Client: What chemical problem does this site pose for an antibody?

Consultant: It mixes acidic side chains, exposed backbone and a nonpolar patch, so a binder has to place hydrogen-bonding groups and hydrophobic ones close together. The target is a nucleotidyl transferase AbiEii/AbiGii toxin family protein from a Chloroflexota bacterium.

Client: The target sequence is: MNDKPNYERLLRLLADANVDMIVIGAVAMNMRDADFVTQDLDLCYQQSPQNAERICRALGPICQTIRSAFTDTIDLLATDPRGGNFKTDLGDIDLLVEVAGLGNYDAVSQYATLVTLEDITAQALTLDGLIKAKEAAGRSKDLVHLITLRALKEMEDKEADAEA

The starting antibody Fv is: VH: EVQLVQSGGGLVKPGGSLRLSCAASGITIGNIEMSWVRQAPGKGLEWVSVIDNLGEIYYADSVKGRFTISRDNSKNTLYLQMNSLRAEDTAVYYCARVLVINSGLPMFLYWGQGTLVTVSS VL: DIQMTQSPSSLSASVGDRVTITCRASQSVGTYLNWYQQKPGKAPKLLIYAASKLLSGVPSRFSGSGSETEFTLTISSLHPDDFATYYCQQSGNGYPVTFGQGTKVEIK

This is the structural model for those sequences.
């Protein structure tokens, strides 16, 4: 079966390019065994010229905005504290420099571990990181997500206690 | 799900050649970083060679000029061509999928089963 | 090349024991250090990356700590499945990466 969500194809392009990134949001929740339907990919990225170039090289083939302004987009991603969002042939991608409740890439990485989704391995927020970010955001949909995340965290804690 | 199946080892005399193969399934090797790591009998692990996600290639000093790493994307297979073999090249050779994070933390995530190469008179 | 020195070279322990293995680098590698487990006749298996982070599926009795030049792998309560040789591996300057010489953990 090759009927995969477009965000998996996006994530594969970025992971194969060795982009320094941490998956957040709904895709990160799905990587932690939630089952949300989403077409959007949210990432926290390490803000540097080198990483911005990796992102633009990976996304250029599927994003006209990046192709038409390649150097300017690298500079934007390397310097703008708001990061960027892009509409690509494989869906929307939101690239954040900071995550509410957690901080920048280095701070977010303290709440991240490697997870495999299908045949893609990438850093993603832990359940603790997802809970902390959702608590800080405070929107109505975040409260719904928190119910699922807390249930998953309880299951994870029980498994860890059994192994200790 | 990811599997790396190796072949091509055996007994060879000093000065001889062998080509090792590493066939991948569950992952497409053409755009990822792949490496060879060897282990002499009763000894530790030694990195041999890598081909990165952009096609750049690096070798350990001990094998430079004698070994060639390559890949064939149509067969999803990594190769190590070993020429001018010496007794000290005797080892189990592993292929591995390398994942790199945080601007240069390579880790050997998936490993083949290993192939023994014996270089002996 | 950055030299990695593990200690001890071997140890004997009983099921349930706390086991500690150390790895020292000849120069700083930051947190760019990984730990592998290898059982006889098998390929190595990644356990811990970035000094302290457990790979998914690795039991929580394994932990890693340290930075710069000194690192520890700890097994809080040894299980029969943990009888193996353990290797640290640095990548503080990219390639060449180097491994420690290994620590063999044997059942007493």
């Amino acid at each position: 079966m090759n009927d995969k969500p477009n965000y998996e194809r996006l994530l594969r392009l970025l992971a194969d390019a060795n982009v320094d990134m941490i998956v957040i949001g709904a895709v990160a929740m799905n990587m932690r065994d939630a089952d949300f339907v989403t077409q959007d990919l949210d990432l926290c990225y390490q803000q540097s010229p080198q990483n911005a170039e990796r992102i633009c090289r990976a996304l250029g083939p599927i994003c006209q905005t990046i192709r038409s302004a390649f150097t300017d987009t690298i500079d934007l991603l390397a310097t703008d504290p708001r990061g960027g969002n892009f509409k690509t042939d494989l869906g929307d991608i939101d690239l954040l420099v900071e995550v509410a409740g957690l901080g920048n890439y280095d701070a977010v990485s303290q709440y991240a571990t490697l997870v495999t989704l299908e045949d893609i391995t990438a850093q993603a927020l832990t359940l603790d990181g997802l809970i902390k970010a959702k608590e800080a955001a405070g929107r109505s949909k975040d409260l719904v997500h928190l119910i699922t995340l807390r249930a998953l965290k309880e299951m994870e804690d029980k498994e860890a206690d059994a192994e200790a | 799900e990811v599997q790396l199946v190796q072949s091509g080892g055996g007994l060879v005399k000093p000065g001889g050649s062998l080509r090792l193969s590493c066939a991948a399934s569950g992952i497409t090797i053409g755009n990822i970083e792949m490496s060879w790591v060897r282990q002499a009998p009763g000894k530790g692990l030694e990195w041999v060679s890598v081909i990165d996600n952009l096609g750049e290639i690096y070798y350990a000093d001990s094998v430079k000029g004698r070994f060639t790493i390559s890949r064939d994307n149509s067969k999803n297979t990594l190769y190590l061509q070993m020429n001018s073999l010496r007794a000290e090249d005797t080892a189990v050779y592993y292929c591995a999928r390398v994942l790199v994070i945080n601007s240069g933390l390579p880790m050997f995530l998936y490993w083949g089963q290993g192939t023994l190469v014996t270089v002996s008179s | 090349d950055i030299q990695m020195t593990q200690s001890p070279s071997s140890l004997s322990a009983s099921v349930g024991d706390r086991v500690t293995i150390t790895c020292r680098a000849s120069q700083s590698v930051g947190t760019y250090l990984n730990w592998y487990q290898q059982k006889p006749g098998k390929a190595p298996k990644l356990l811990i990356y970035a000094a302290s982070k457990l790979l998914s599926g690795v039991p929580s009795r394994f932990s890693g700590s340290g930075s710069e030049t000194e690192f520890t792998l700890t097994i809080s309560s040894l299980h029969p499945d943990d009888f193996a040789t353990y290797y640290c591996q640095q990548s503080g300057n990219g390639y060449p990466v180097t491994f420690g010489q290994g620590t063999k953990v044997e059942i007493k």

How should I read your answers?

Consultant: Every structure and binding effect is predicted from computer-built interfaces, and none is measured. Numbering runs sequentially along each chain, without an antibody numbering scheme.

Client: For the first step, true or false: changing heavy-chain asparagine 102 to aspartate strengthens binding.

Consultant: False; predicted binding gets much weaker. In CDR-H3, Asn102 hydrogen-bonds to target Tyr105 and, through its backbone, to target Asp20. The variant has no reliable placement. Aspartate removes a side-chain donor and puts negative charge near Asp20, which probably repels it.

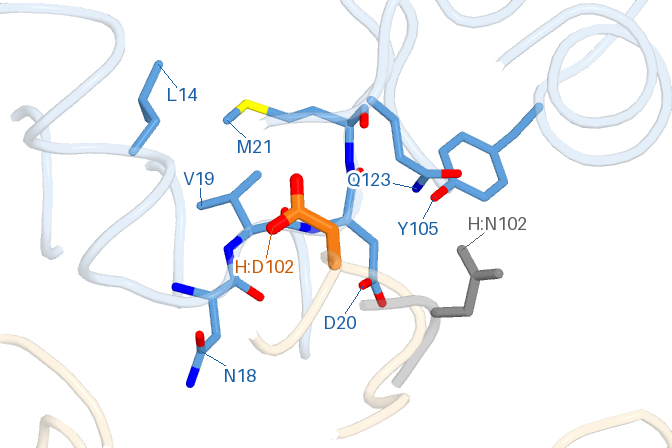
Heavy-chain asparagine 102 (old, gray) to aspartate (new, orange), with target residues including Asp20, Tyr105 and Gln123 in blue. Throughout, dashed lines are the polar contacts of just the one model drawn; the text follows the consensus of the predictions, so the two can differ.

Client: Does heavy-chain asparagine 102 to tyrosine, with light-chain lysine 53 to leucine, give better affinity than the running best?

Consultant: No, far poorer predicted affinity, and the docking is uncertain. Tyrosine may be too bulky for the place Asn102 fills. Leucine cannot donate the hydrogen bonds that Lys53, in CDR-L2, gives the backbone of target Ser109 and Ala112. Either could be responsible.

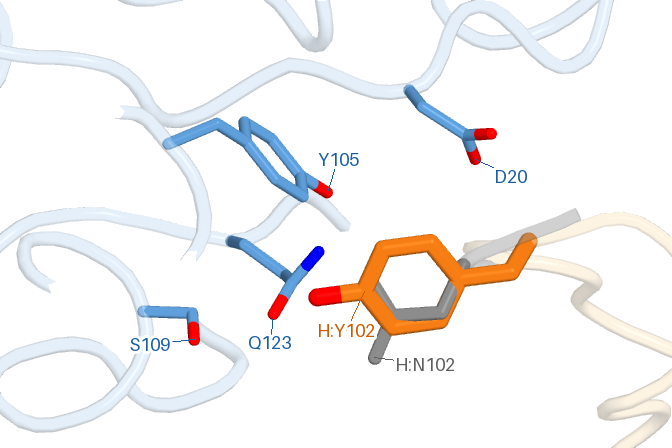
Heavy-chain asparagine 102 to tyrosine, beside target Asp20, Tyr105, Ser109 and Gln123.

Client: With heavy-chain asparagine 53 to serine and serine 103 to tyrosine, is the binder tighter or looser?

Consultant: Much looser, by prediction. Asn53 in CDR-H2 hydrogen-bonds to target Asn18 and the backbone of Asp16, while Ser103 holds target Asp20 through both side chain and backbone. The variant finds no dependable fit. Serine may fall short at 53, or tyrosine may crowd 103.

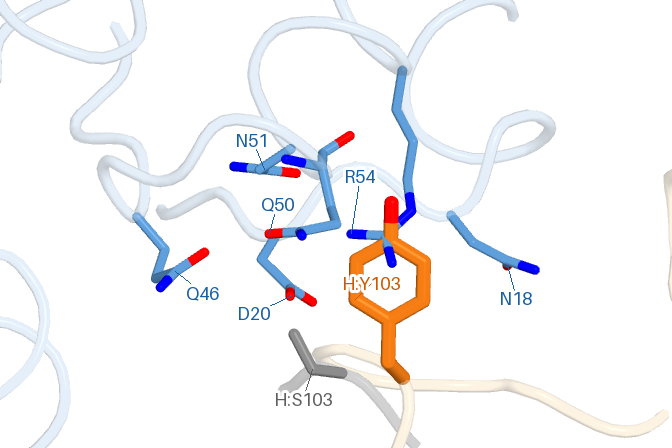
Heavy-chain serine 103 to tyrosine, near target Asn18, Asp20, Gln46 and Arg54.

Client: True or false: heavy-chain asparagine 102 to threonine strengthens binding.

Consultant: False; modelled binding weakens sharply, with no trustworthy arrangement. Threonine is neutral and small, so charge and bulk cannot explain every loss here. The reach and hydrogen-bonding geometry of asparagine's amide seem to matter beside target Tyr105.

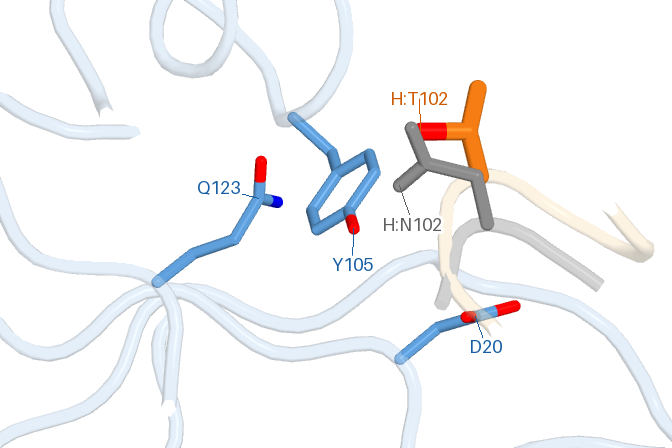
Heavy-chain asparagine 102 to threonine, with target Asp20, Tyr105 and Gln123.

Client: Does heavy-chain leucine 109 to asparagine improve affinity?

Consultant: No, expected affinity is much poorer. Leu109, late in CDR-H3, rests against Thr121 on a target strand, and the variant's position is unresolved. An amide of similar size is probably a poor substitute for that nonpolar contact.

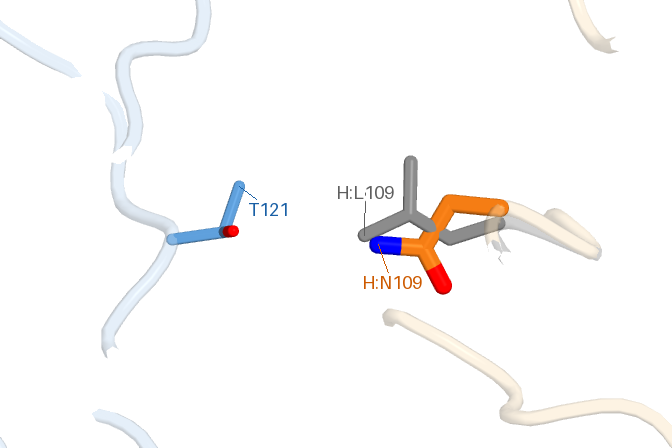
Heavy-chain leucine 109 to asparagine, next to target Thr121.

Client: Relative to the running best, is heavy-chain isoleucine 29 to valine tighter or looser?

Consultant: Tighter in the prediction, so Val29 is carried forward. Neither residue keeps a steady contact with the target, so direct contacts do not explain the gain. Trimming one carbon might let CDR-H1 settle differently.

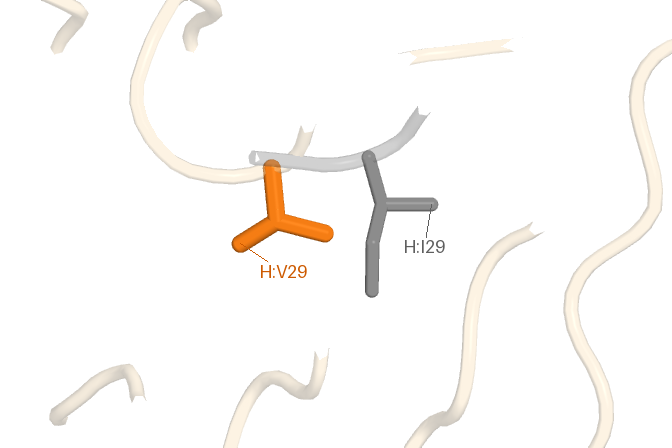
Heavy-chain isoleucine 29 to valine, with no target residue close enough to draw.

Client: True or false: heavy-chain valine 100 to arginine strengthens binding.

Consultant: False; computed binding is far weaker. Val100 in CDR-H3 lies against target Asn18, and with arginine no convincing complex forms. Positive charge might seem suited to an acidic surface, but this spot probably needs something compact.

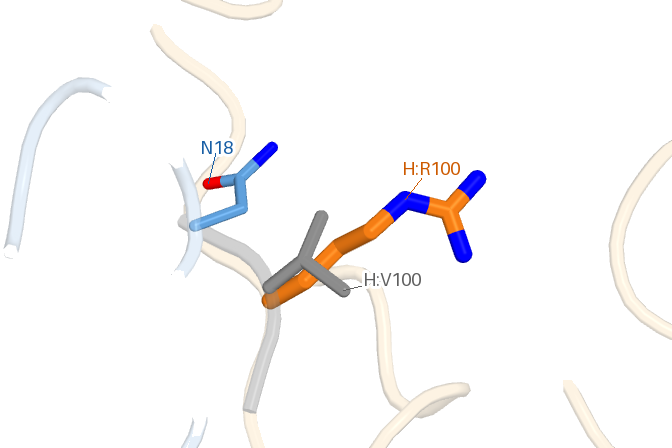
Heavy-chain valine 100 to arginine, beside target Asn18.

Client: Does heavy-chain leucine 54 to valine, with light-chain tyrosine 49 to valine, give better affinity?

Consultant: No, predicted affinity falls a long way, and the binding mode is unclear. Leu54 in CDR-H2 has no lasting target contact. Framework Tyr49 both covers target Leu114 and hydrogen-bonds to its backbone. Losing its ring and hydroxyl is the likelier cause, though the pair does not isolate it.

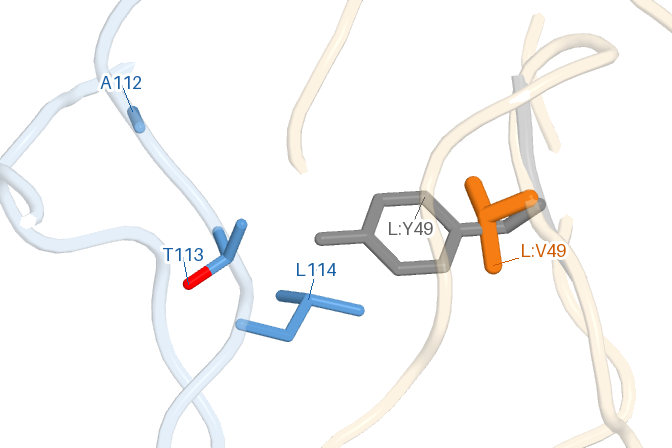
Light-chain tyrosine 49 to valine, facing target Ala112, Thr113 and Leu114.

Client: Tighter or looser with heavy-chain asparagine 31 and arginine 97 both changed to phenylalanine?

Consultant: Far looser, as modelled. In the running best, Asn31 in CDR-H1 sits against target Asp16, and Arg97 in CDR-H3 forms a salt bridge with it. The variant cannot be placed with confidence. Nonpolar rings plausibly leave that carboxylate without a partner, but their separate effects are unknown.

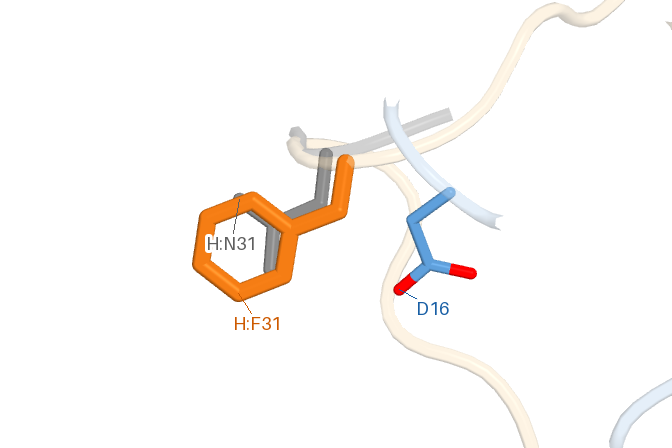
Heavy-chain asparagine 31 to phenylalanine, near target Asp16.

Client: True or false: heavy-chain valine 29 back to isoleucine, with proline 106 to glycine, strengthens binding.

Consultant: False; predicted binding is much weaker. Neither position touches the target consistently, before or after. Elsewhere, heavy-chain Asn53 gains a hydrogen bond to the target Asp16 backbone, but the Arg97 salt bridge disappears, as does a backbone hydrogen bond from heavy-chain Glu1 to target Asp119. The reversal undoes an earlier gain, and glycine may also loosen CDR-H3.

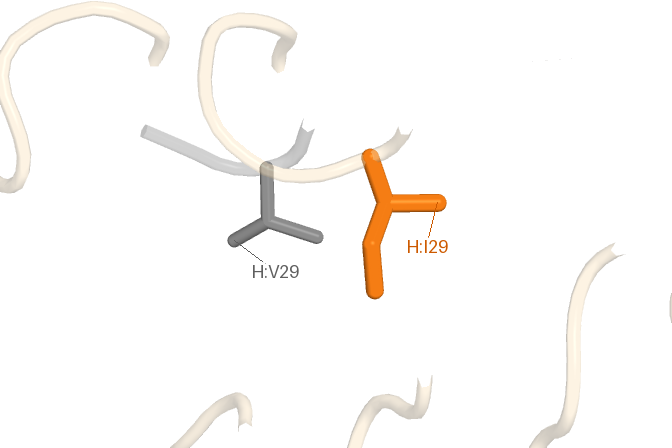
Heavy-chain valine 29 to isoleucine, with no target residue within drawing range.

Client: Does heavy-chain glutamate 33 to arginine, with serine 103 to histidine, give better affinity?

Consultant: No, much poorer computed affinity, with no settled orientation. Glu33 in CDR-H1 only grazes target Asn18, whereas Ser103 hydrogen-bonds to target Asp20. Both rings tried at 103 accompany losses, suggesting that a small hydroxyl fits best. Each came with another change, however, and here the charge reversal could matter.

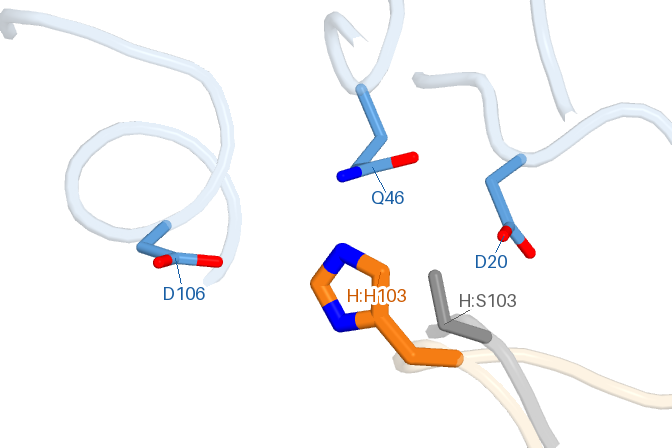
Heavy-chain serine 103 to histidine, with target Asp20, Gln46 and Asp106.

Client: Is heavy-chain leucine 99 to alanine, with light-chain leucine 55 to tryptophan, tighter or looser?

Consultant: Much looser, the prediction says, and the fit is indeterminate. Leu99 in CDR-H3 presses on target Leu114 and Thr121, and Leu55 in CDR-L2 meets Leu114 too. Alanine may leave a gap in this hydrophobic cluster, while tryptophan may overfill it.

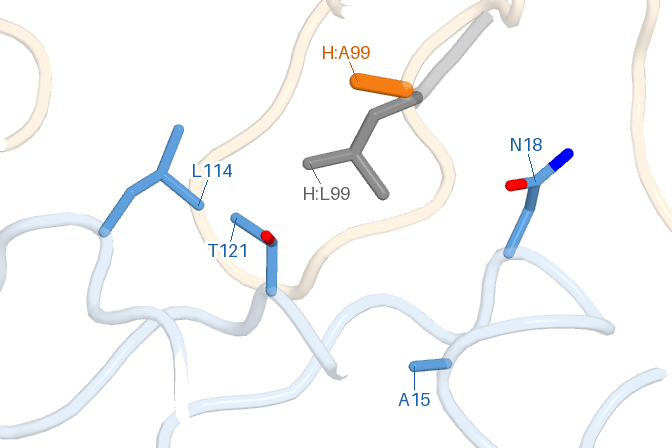
Heavy-chain leucine 99 to alanine, among target Ala15, Asn18, Leu114 and Thr121.

Client: True or false: heavy-chain isoleucine 32 to threonine, with valine 98 to isoleucine, strengthens binding.

Consultant: False; expected binding drops steeply, and no clear docking emerges. Ile32 in CDR-H1 leans on target Asp16, while Val98 has no regular target contact. Threonine offers less packing surface, and extra bulk at 98 could shift CDR-H3, but the two effects cannot be separated.

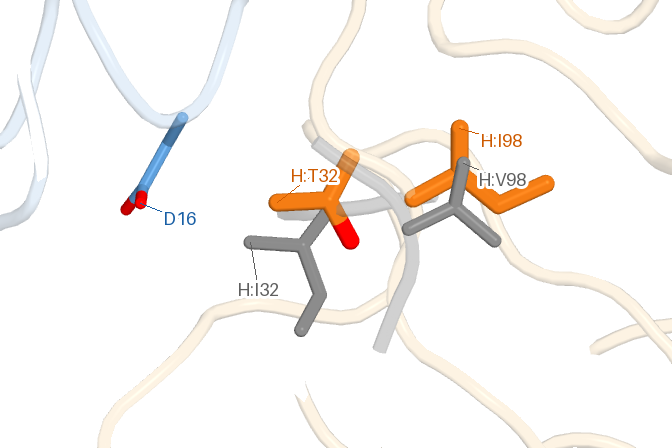
Heavy-chain isoleucine 32 to threonine and valine 98 to isoleucine, with target Asp16.

Client: Does light-chain tyrosine 49 to tryptophan give better affinity?

Consultant: No, modelled affinity is far poorer, and the placement is doubtful. Keeping an aromatic ring is apparently not enough. Like valine, tryptophan lacks the hydroxyl that lets tyrosine reach the target Leu114 backbone while lying against that residue.

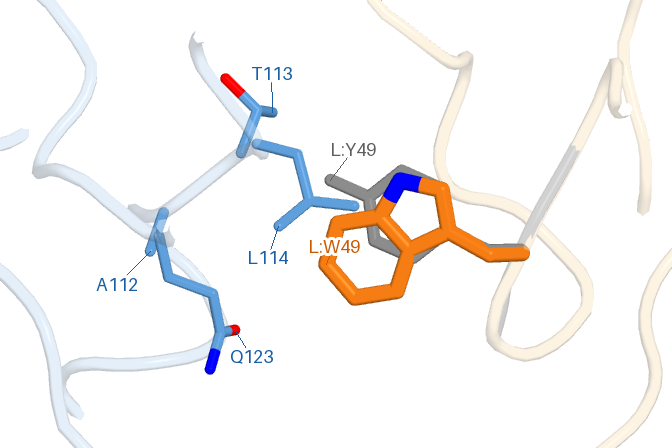
Light-chain tyrosine 49 to tryptophan, by target Ala112, Thr113, Leu114 and Gln123.

Client: Relative to the running best, is heavy-chain proline 106 to alanine, with methionine 107 to leucine, tighter or looser?

Consultant: Predicted to be tighter, so both changes are kept. Position 106 makes no steady target contact either way, and Leu107 only brushes target Leu114, which Met107 packed against. These contacts do not explain the gain. CDR-H3 may adopt a more favorable shape, but neither change can be credited alone.

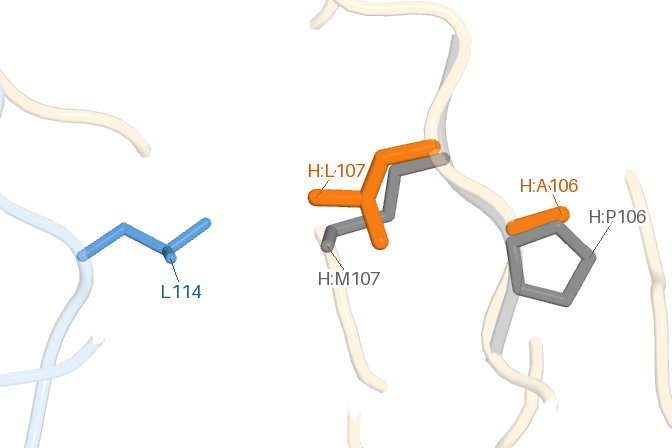
Heavy-chain methionine 107 to leucine and proline 106 to alanine, near target Leu114.

Client: Which design comes out best overall?

Consultant: The one with heavy-chain Val29, Ala106 and Leu107. It is predicted to bind far better than the start, with a confidently modelled interface. Its sequence is: VH: EVQLVQSGGGLVKPGGSLRLSCAASGITVGNIEMSWVRQAPGKGLEWVSVIDNLGEIYYADSVKGRFTISRDNSKNTLYLQMNSLRAEDTAVYYCARVLVINSGLALFLYWGQGTLVTVSS VL: DIQMTQSPSSLSASVGDRVTITCRASQSVGTYLNWYQQKPGKAPKLLIYAASKLLSGVPSRFSGSGSETEFTLTISSLHPDDFATYYCQQSGNGYPVTFGQGTKVEIK

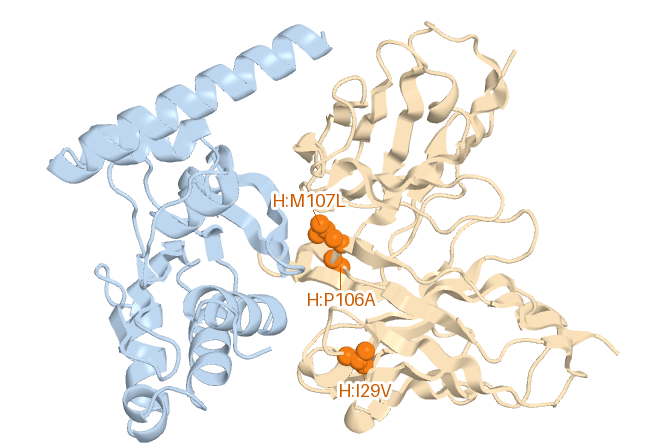
The final complex, with the target pale blue, the binder pale orange and side chains that differ from the start as orange spheres.

Client: What does this target want from a binder?

Consultant: The predictions favor compact polar groups at target Asp20: heavy-chain Ser103, and Asn102, whose amide also meets target Tyr105 and Gln123. Around target Asp16 and Asn18, they favor the positive charge of heavy-chain Arg97, the amides of Asn31 and Asn53, and snug packing from Ile32 and Val100.

Along the target strands, they favor aliphatic heavy-chain Leu99, Ile101 and Leu109 over Leu114, Thr121 and Gln123, with light-chain Tyr49 and Lys53 donating hydrogen bonds to exposed backbone. At the edges, heavy-chain Glu1 and Val2 meet target Asp119, and light-chain Ser60 meets target Glu163.

Single changes argue against aspartate or threonine at heavy-chain 102, arginine at 100, asparagine at 109 and tryptophan at light-chain 49. Paired changes warn less firmly against rings beside the target's aspartates and against resizing the leucines at heavy-chain 99 and light-chain 55. The predicted gains come from modest changes in loop residues with little direct contact in the final design, leaving the main anchoring side chains in place.